# Reshaping a nanobody's CDR3 against a cyanobacterial kinase

The target was a pentapeptide-repeat segment of serine/threonine-protein kinase B from Cyanophyceae. The site lay at the segment's C-terminal end, a patch of loops and short strands. All structures and binding effects described here were computed, and none was measured.

Target sequence: MDVNNFLQRYASGERDFDQVDLSRANLGGAILHKVNLSGANLRQANLNKAHLEDANLSNADLSTTYLTAANLEGANLQGANLHKADLDRANLRDANLTNANLSGANFRNATLPDGTVSD

Starting nanobody: QVQLVESGGGSVQAGGSLRLSCAASGQTSSIYNYGWFRQAPGKEREGVAALYTGDGSTYYADSVKGRFTVSLDNAKNTVYLQMNSLKPEDTALYYCAATDVYFRGVLLPAFFNYWGQGTQVTVSA

Computed backbone of the complex, before any changes:
């Protein structure tokens, strides 16, 4: 999916983008509260500083994704693939990581689902 | 691939001590953290102690602080849990865990991707 088209549709009020291909997309700083990206392909995407509060990212492929300083508070990441994702300084307070693949991921300075900060 | 084998579990009376061992093998150079977890019947698995391999920093659940000590012998690739002043509430199946996920000071099971099969600790009144 074209990134500019995706952002325009979101800005118009659309929220359901399940299973879309946004691999390698530049979404840095994007406002995406409550977006449904369940099952989406986000491999190698730039989501640095993205606003993803309460987003549905269940079963999404977020492997090797850049998520530094992203706000994922309350996000549903159940079953998501975060293999080698960079979550440095990310906010994951109240996020659901049940069954997520976290191997190789970086949580340095992140706020974790229970509210503790990893340093 | 990392393999973890626990040993040292058993039965002890309250106030006693046990030392658990966890022999790590395989690609252990990629491990950022070792941890000890426990699961009592009918309860969720919970974090007990963790050790960051970079500087040896240790972290403990409040329920075990001052009684339990986690340590790493790098020469043997063996992680230990020294459990002193044991209580009946410490009765559980104890798991060694390891991870290549980068973090410090976290006792959440979801952050650990290698697990042993567990060793039983039973503390009688």
């Amino acid at each position: 999916m074209d990134v500019n088209n995706f952002l325009q549709r979101y800005a118009s009020g659309e929220r359901d983008f399940d299973q879309v291909d946004l691999s390698r997309a530049n979404l840095g700083g994007a406002i995406l509260h409550k977006v449904n990206l369940s099952g989406a392909n986000l491999r190698q995407a730039n989501l640095n500083k993205a606003h993803l509060e309460d987003a549905n990212l269940s079963n999404a492929d977020l492997s090797t994704t850049y998520l530094t300083a992203a706000n994922l508070e309350g996000a549903n990441l159940q079953g998501a693939n975060l293999h080698k994702a960079d979550l440095d300084r990310a906010n994951l307070r109240d996020a659901n990581l049940t069954n997520a693949n976290l191997s190789g991921a970086n949580f340095r300075n992140a706020t974790l689902p229970d509210g503790t900060v990893s340093d | 691939q990392v393999q973890l084998v626990e040993s040292g579990g058993g039965s002890v009376q309250a106030g006693g001590s046990l030392r658990l061992s966890c022999a790590a093998s395989g690609q252990t150079s990629s491990i950022y953290n070792y941890g000890w977890f426990r699961q009592a019947p009918g309860k969720e698995r919970e974090g007990v102690a963790a050790l960051y391999t970079g500087d040896g920093s240790t972290y403990y659940a409040d329920s075990v602080k001052g009684r339990f000590t986690v340590s790493l012998d790098n020469a043997k690739n063996t992680v230990y849990l020294q459990m002193n002043s044991l209580k009946p509430e410490d009765t559980a199946l104890y798991y060694c865990a390891a991870t290549d996920v980068y973090f410090r000071g976290v006792l959440l099971p979801a952050f650990f991707n290698y697990w042993g099969q567990g060793t039983q600790v039973t503390v009688s009144a």

Residues are numbered sequentially along each chain, without an antibody numbering scheme. Every mutation lay in the nanobody's third complementarity-determining region (CDR3) and was made on the working design, the best found up to that point.

## The starting CDR3 contacts

Here p.Asp100Glu + p.Val106Ala lowered predicted binding. Binder Asp100 had rested against target Ser103 and hydrogen-bonded to the target's Gly104 backbone, while binder Val106 met target Leu112. The variant could not be placed reliably, but glutamate may have overreached the hydrogen bond, or alanine fallen short of the leucine.

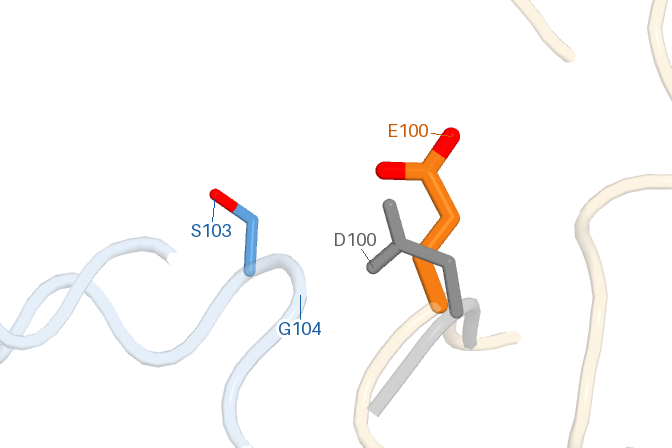
The p.Asp100Glu mutation beside target Ser103 and Gly104, with the old side chain in gray, the new in orange and target residues in blue. Here and below, any dashes link polar atoms that lie close in one sampled model; a bond that most other predictions lack is treated as absent in the text.

The p.Asp100Gly + p.Tyr102Lys + p.Phe111Trp variant looked like a worse binder than the working design in the model. Binder Tyr102 had paired its backbone with target Ala105 and Phe107, and binder Phe111 had nestled among target Leu97, Leu102, Phe107 and Leu112. Glycine also removed the aspartate side chain. With the pose uncertain, no single change could be blamed.

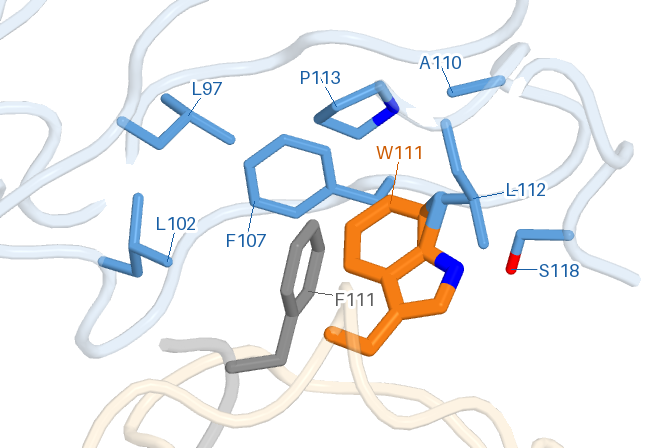
The p.Phe111Trp mutation among target Leu97, Leu102, Phe107 and Leu112.

Between the working design and p.Phe103Tyr + p.Ala110Phe, the better predicted binder was the working design. Binder Phe103 had only grazed target Phe107 and Ser118, as binder Ala110 had grazed target Leu102. A new hydroxyl or a rigid ring may have fitted poorly there, though no dependable pose emerged to show it.

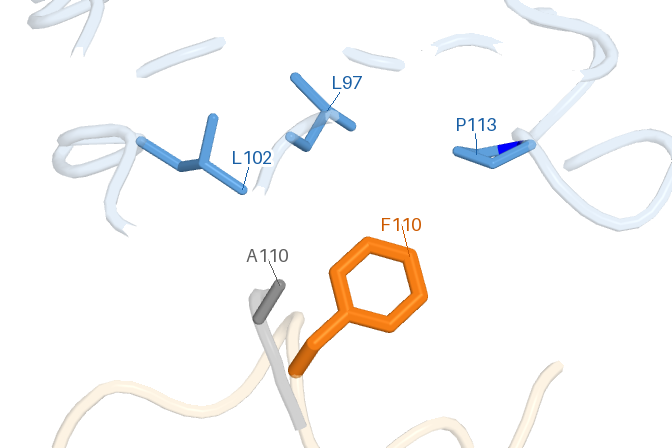
The p.Ala110Phe mutation near target Leu97, Leu102 and Pro113.

The combination p.Tyr102Phe + p.Arg104Lys + p.Phe111Tyr reduced computed binding. Binder Arg104 had lain against target Asp119, with its backbone hydrogen-bonded to target Ser118. Lysine kept the charge, but tyrosine at binder position 111 brought a hydroxyl to a hydrophobic patch, a possible cost that the unresolved pose could not confirm.

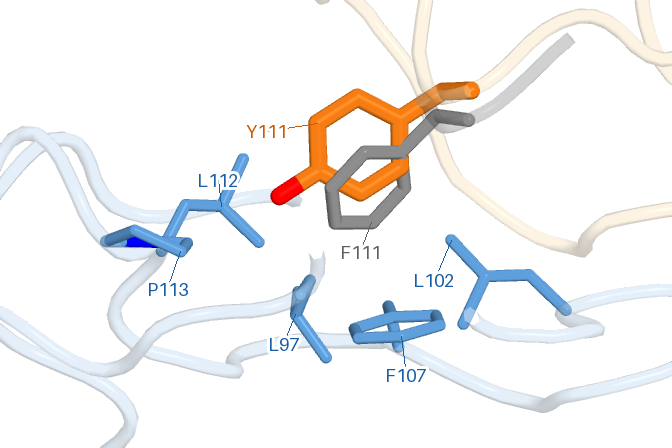
The p.Phe111Tyr mutation facing target Leu97, Leu102, Phe107 and Leu112.

The p.Tyr102Arg + p.Phe103Tyr + p.Phe111Tyr variant was modelled as a poorer binder than the working design. Binder Tyr102 had leaned on target Asn106 and Arg108, and both phenylalanines had faced target Phe107. Each new tyrosine had already appeared in a weaker design, but never alone, and this complex was also too uncertain to interpret.

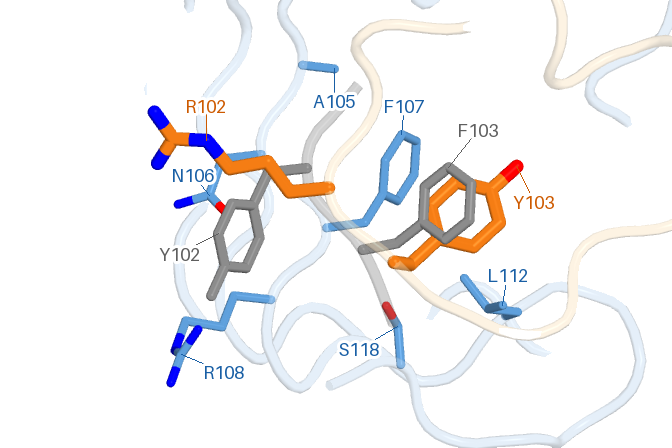
The p.Tyr102Arg and p.Phe103Tyr mutations near target Asn106, Phe107 and Arg108.

## Around the target's Phe107

Given the working design and p.Phe103Leu + p.Ala110Leu, the prediction favored the variant. Binder Leu103 settled against target Phe107, which the old ring had scarcely reached, and binder Leu110 extended to target Leu97. Flexible aliphatic chains plausibly suited the rim of this hydrophobic patch, although their contributions were not separated. Both leucines entered the working design.

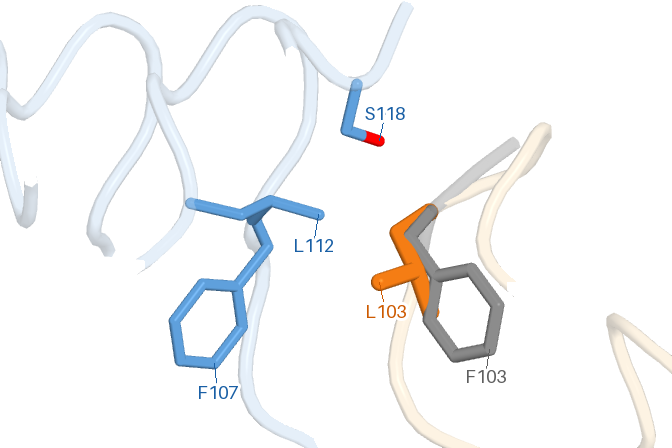
The p.Phe103Leu mutation near target Phe107, Leu112 and Ser118.

Here p.Tyr102Val + p.Leu103Arg + p.Val106Arg sharply lowered predicted binding. Binder Leu103 and Val106 had covered target Phe107 and Leu112, and binder Tyr102 had hydrogen-bonded to target Arg108. No credible pose remained, perhaps because charged groups now faced a nonpolar surface.

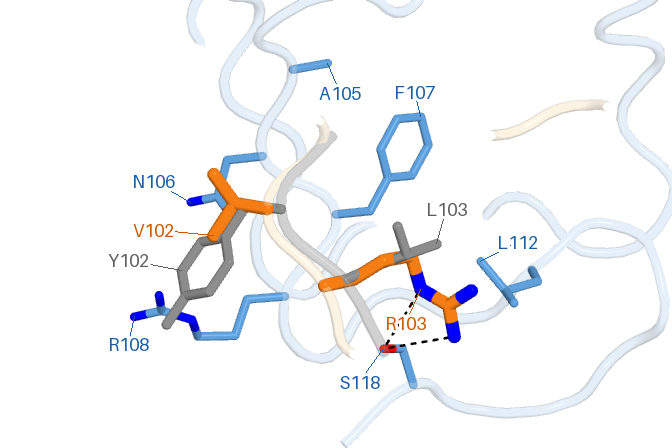
The p.Tyr102Val and p.Leu103Arg mutations beside target Phe107, Arg108 and Leu112.

The p.Asp100Arg + p.Val101Tyr + p.Leu108Thr variant looked like a far worse binder in the model, and its placement was unreliable. Binder Asp100 had hydrogen-bonded to target Ser103 and Gly104, and binder Val101 had fitted against target Leu102 and Phe107. Much larger replacements may have crowded both positions. Binder Leu108 had only brushed target Asp114.

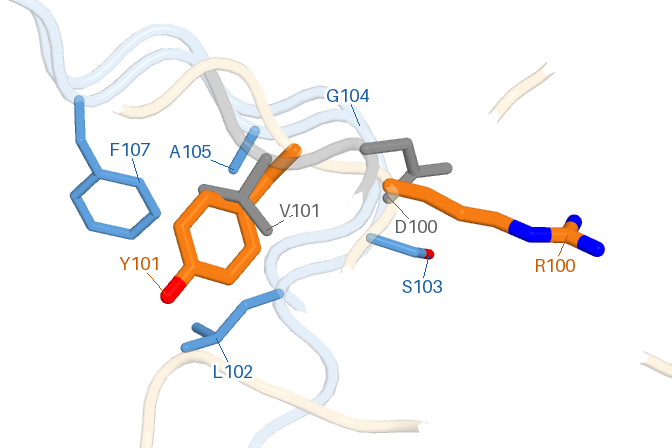
The p.Val101Tyr and p.Asp100Arg mutations near target Leu102, Ser103, Gly104 and Phe107.

## The backbone pairing and its flanks

Of the working design and p.Tyr102Asp + p.Leu103Phe, neither was clearly the better predicted binder. Binder Asp102 retained the backbone hydrogen bonds to target Ala105, Phe107 and Arg108, and formed a salt bridge with that arginine. Binder Phe103 loosened the contact with target Phe107, while binder Leu110 gained one with target Leu102. Gains and losses may have cancelled, and the working design stood.

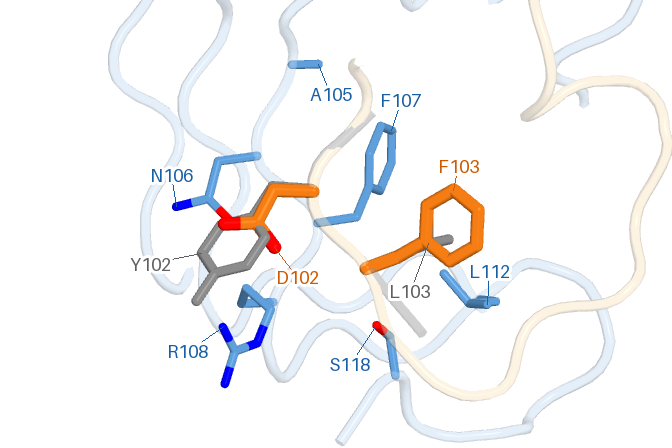
The p.Tyr102Asp and p.Leu103Phe mutations beside target Asn106, Phe107 and Arg108.

Introducing p.Tyr102Leu + p.Arg104His + p.Phe111Leu weakened computed binding. Binder Arg104 had formed a salt bridge with target Asp119, which a mostly neutral histidine would be unlikely to keep. Leucine also offered less surface than binder Phe111 had spread over target Leu102, Phe107, Leu112 and Pro113. Without a trustworthy pose, both explanations remained tentative.

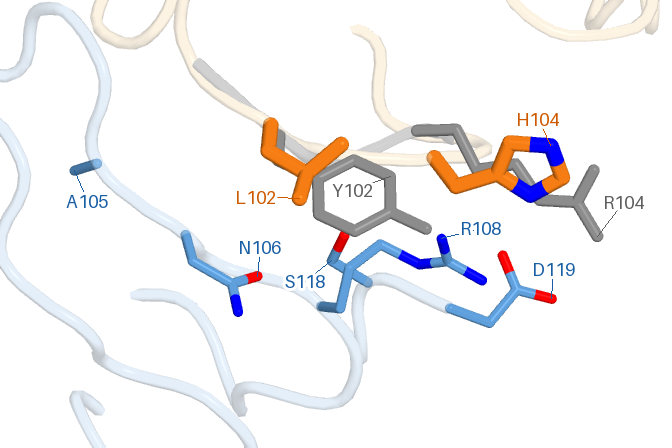
The p.Tyr102Leu and p.Arg104His mutations near target Asn106, Arg108, Ser118 and Asp119.

The p.Asp100Arg + p.Leu103Lys variant appeared a much poorer binder than the working design, with no convincing modelled complex. Arginine could not accept hydrogen bonds as binder Asp100 could at target Ser103 and Gly104. Lysine put a charge where binder Leu103 had met target Phe107. Either change could have been responsible.

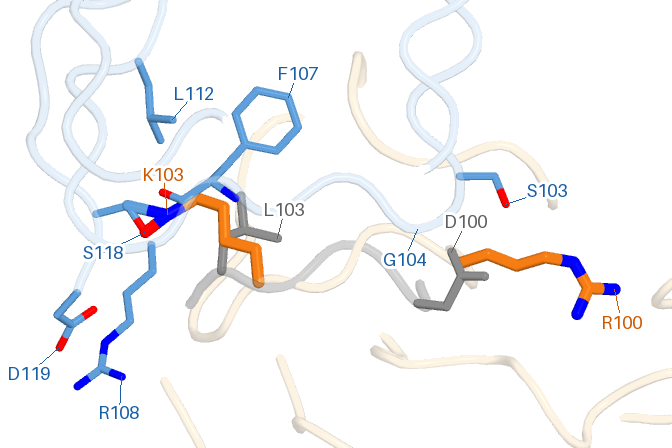
The p.Leu103Lys and p.Asp100Arg mutations near target Ser103, Gly104 and Phe107.

Between the working design and p.Asp100Leu + p.Tyr102Phe + p.Phe111Glu, the better predicted binder was the working design, by a wide margin. The mutations removed polar groups facing target Ser103, Gly104 and Arg108, and directed a carboxylate toward the target's hydrophobic patch. Burying that charge would probably be costly, though the variant's pose was undetermined.

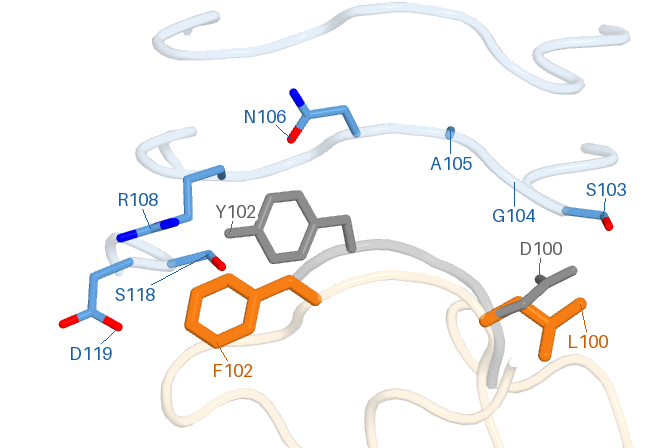
The p.Tyr102Phe and p.Asp100Leu mutations, laid onto the earlier design's pose, near target Ser103, Gly104, Asn106 and Arg108.

Here p.Tyr102Gln + p.Arg104Val + p.Asn113Tyr kept predicted binding roughly steady. Binder Gln102 preserved the backbone pairing and added a hydrogen bond to the target's Gly104 backbone. Binder Val104 gave up the salt bridge to target Asp119 but bonded through its backbone to that residue and target Ser118. Binder Tyr113 hydrogen-bonded to the backbone of target Leu102 and Ser103, where asparagine had made only a glancing contact. These exchanges brought no clear advantage and were not retained.

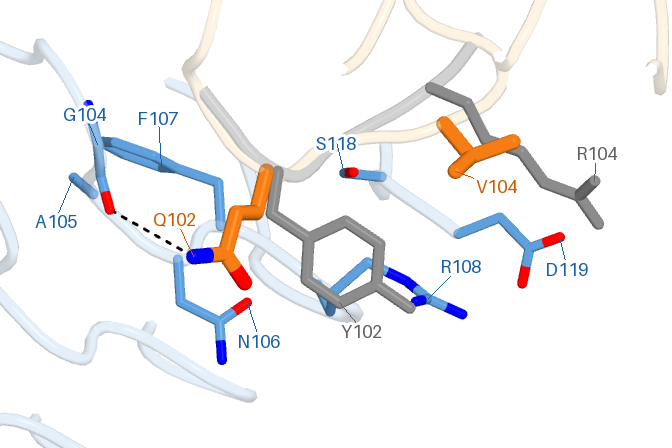
The p.Tyr102Gln and p.Arg104Val mutations near target Gly104, Arg108, Ser118 and Asp119.

## The hydrophobic patch and the Arg108 edge

The p.Asp100Tyr + p.Leu103Trp + p.Phe111Ile variant was expected to bind far worse than the working design. Bulky rings replaced the binder's aspartate at target Ser103 and its leucine at target Phe107, while isoleucine shrank the side chain covering the hydrophobic patch. Crowding and lost coverage were both plausible, but no reliable structure distinguished them.

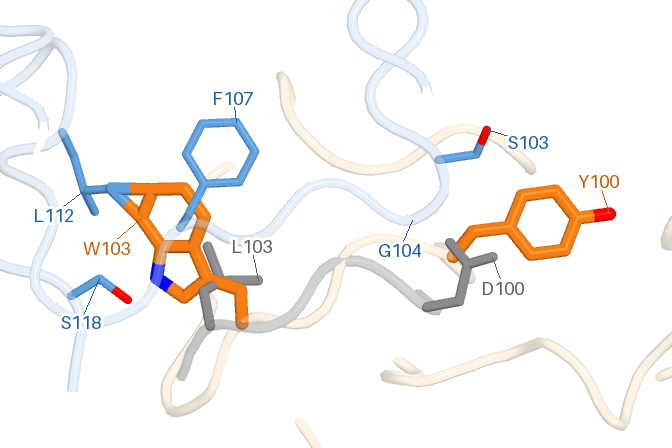
The p.Leu103Trp and p.Asp100Tyr mutations near target Ser103, Gly104, Phe107 and Leu112.

Of the working design and p.Tyr102Lys + p.Leu103Ile + p.Phe111Trp, the better predicted binder was the variant. Binder Trp111 kept the phenylalanine's contacts and also reached target Leu97, and binder Ile103 touched target Leu112 as well as Phe107. Binder Lys102 held the backbone pairing but lost tyrosine's side-chain hydrogen bond to target Arg108, and binder Asp100 lost its bond to target Ser103. Broader hydrophobic coverage may have outweighed these losses, and all three mutations were carried forward.

Lys102 and Trp111 had fared poorly earlier alongside Gly100. That contrast cast suspicion on the glycine, although binder positions 103 and 110 also differed.

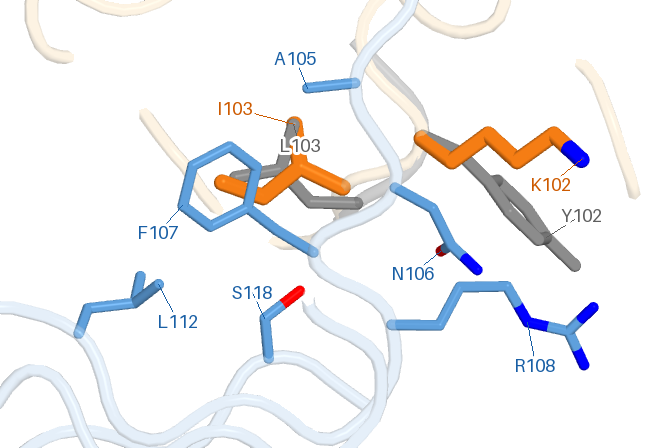
The p.Tyr102Lys and p.Leu103Ile mutations beside target Asn106, Phe107, Arg108 and Leu112.

Here p.Ile103Leu + p.Arg104Gly + p.Phe112Trp greatly raised predicted binding. Binder Leu103 traded isoleucine's hydrophobic contacts for a backbone hydrogen bond to target Arg108. Binder Gly104 kept the backbone bond to target Ser118 but no longer lay against target Asp119. Neither side chain at binder position 112 touched the target consistently, so contacts did not reveal its role.

Elsewhere, binder Tyr52 and Tyr59 in CDR2 engaged target Arg108. Binder Asp100 now bonded to target Gly104 backbone to backbone, and binder Leu110 left target Leu97. Removing the binder's arginine may have let the loop settle and CDR2 approach, but no mutation was isolated. All three were kept.

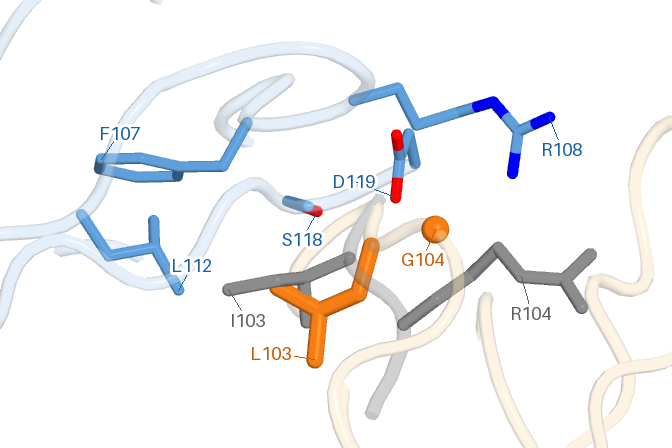
The p.Ile103Leu and p.Arg104Gly mutations near target Phe107, Arg108, Ser118 and Asp119.

## What the target asked of a binder

That last design was the best overall, with a confidently modelled interface and far better predicted binding than the start. It carried p.Tyr102Lys + p.Phe103Leu + p.Arg104Gly + p.Ala110Leu + p.Phe111Trp + p.Phe112Trp.

Final nanobody: QVQLVESGGGSVQAGGSLRLSCAASGQTSSIYNYGWFRQAPGKEREGVAALYTGDGSTYYADSVKGRFTVSLDNAKNTVYLQMNSLKPEDTALYYCAATDVKLGGVLLPLWWNYWGQGTQVTVSA

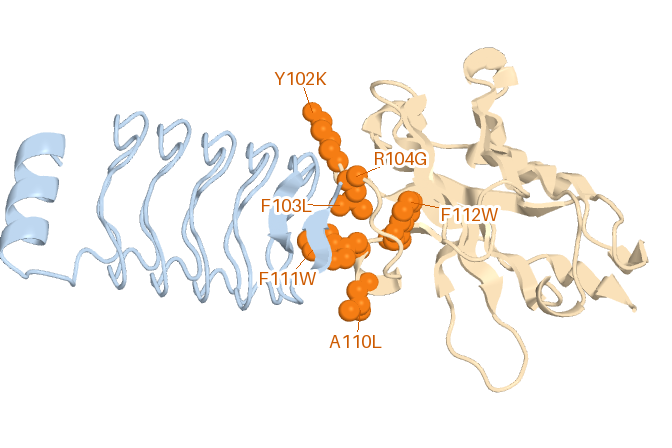
The whole final complex, with the target in pale blue, the binder in pale orange and side chains that differ from the start as orange spheres.

The predictions favored hydrophobic cover for target Leu97, Leu102, Phe107 and Leu112, supplied by a large aromatic residue at binder position 111, tryptophan at best, flanked by Val101 and Val106. Leucine or isoleucine suited binder position 103, and leucine at 110 accompanied every improvement.

They also favored backbone hydrogen bonds from binder positions 100 and 102–104 to target Gly104, Ala105, Phe107, Arg108 and Ser118. Binder position 102 accommodated tyrosine, aspartate, glutamine or lysine, and 104 could be as small as glycine. In the final model, target Arg108 was held by CDR2 through the ring of Tyr52, a salt bridge from Asp55 and a hydrogen bond from Tyr59.

The predictions disfavored designs that replaced binder Asp100, put a positive charge at 103, or placed a polar or smaller side chain at 111. Because those changes always came with others, they are cautions about combinations, and their individual costs remain unknown.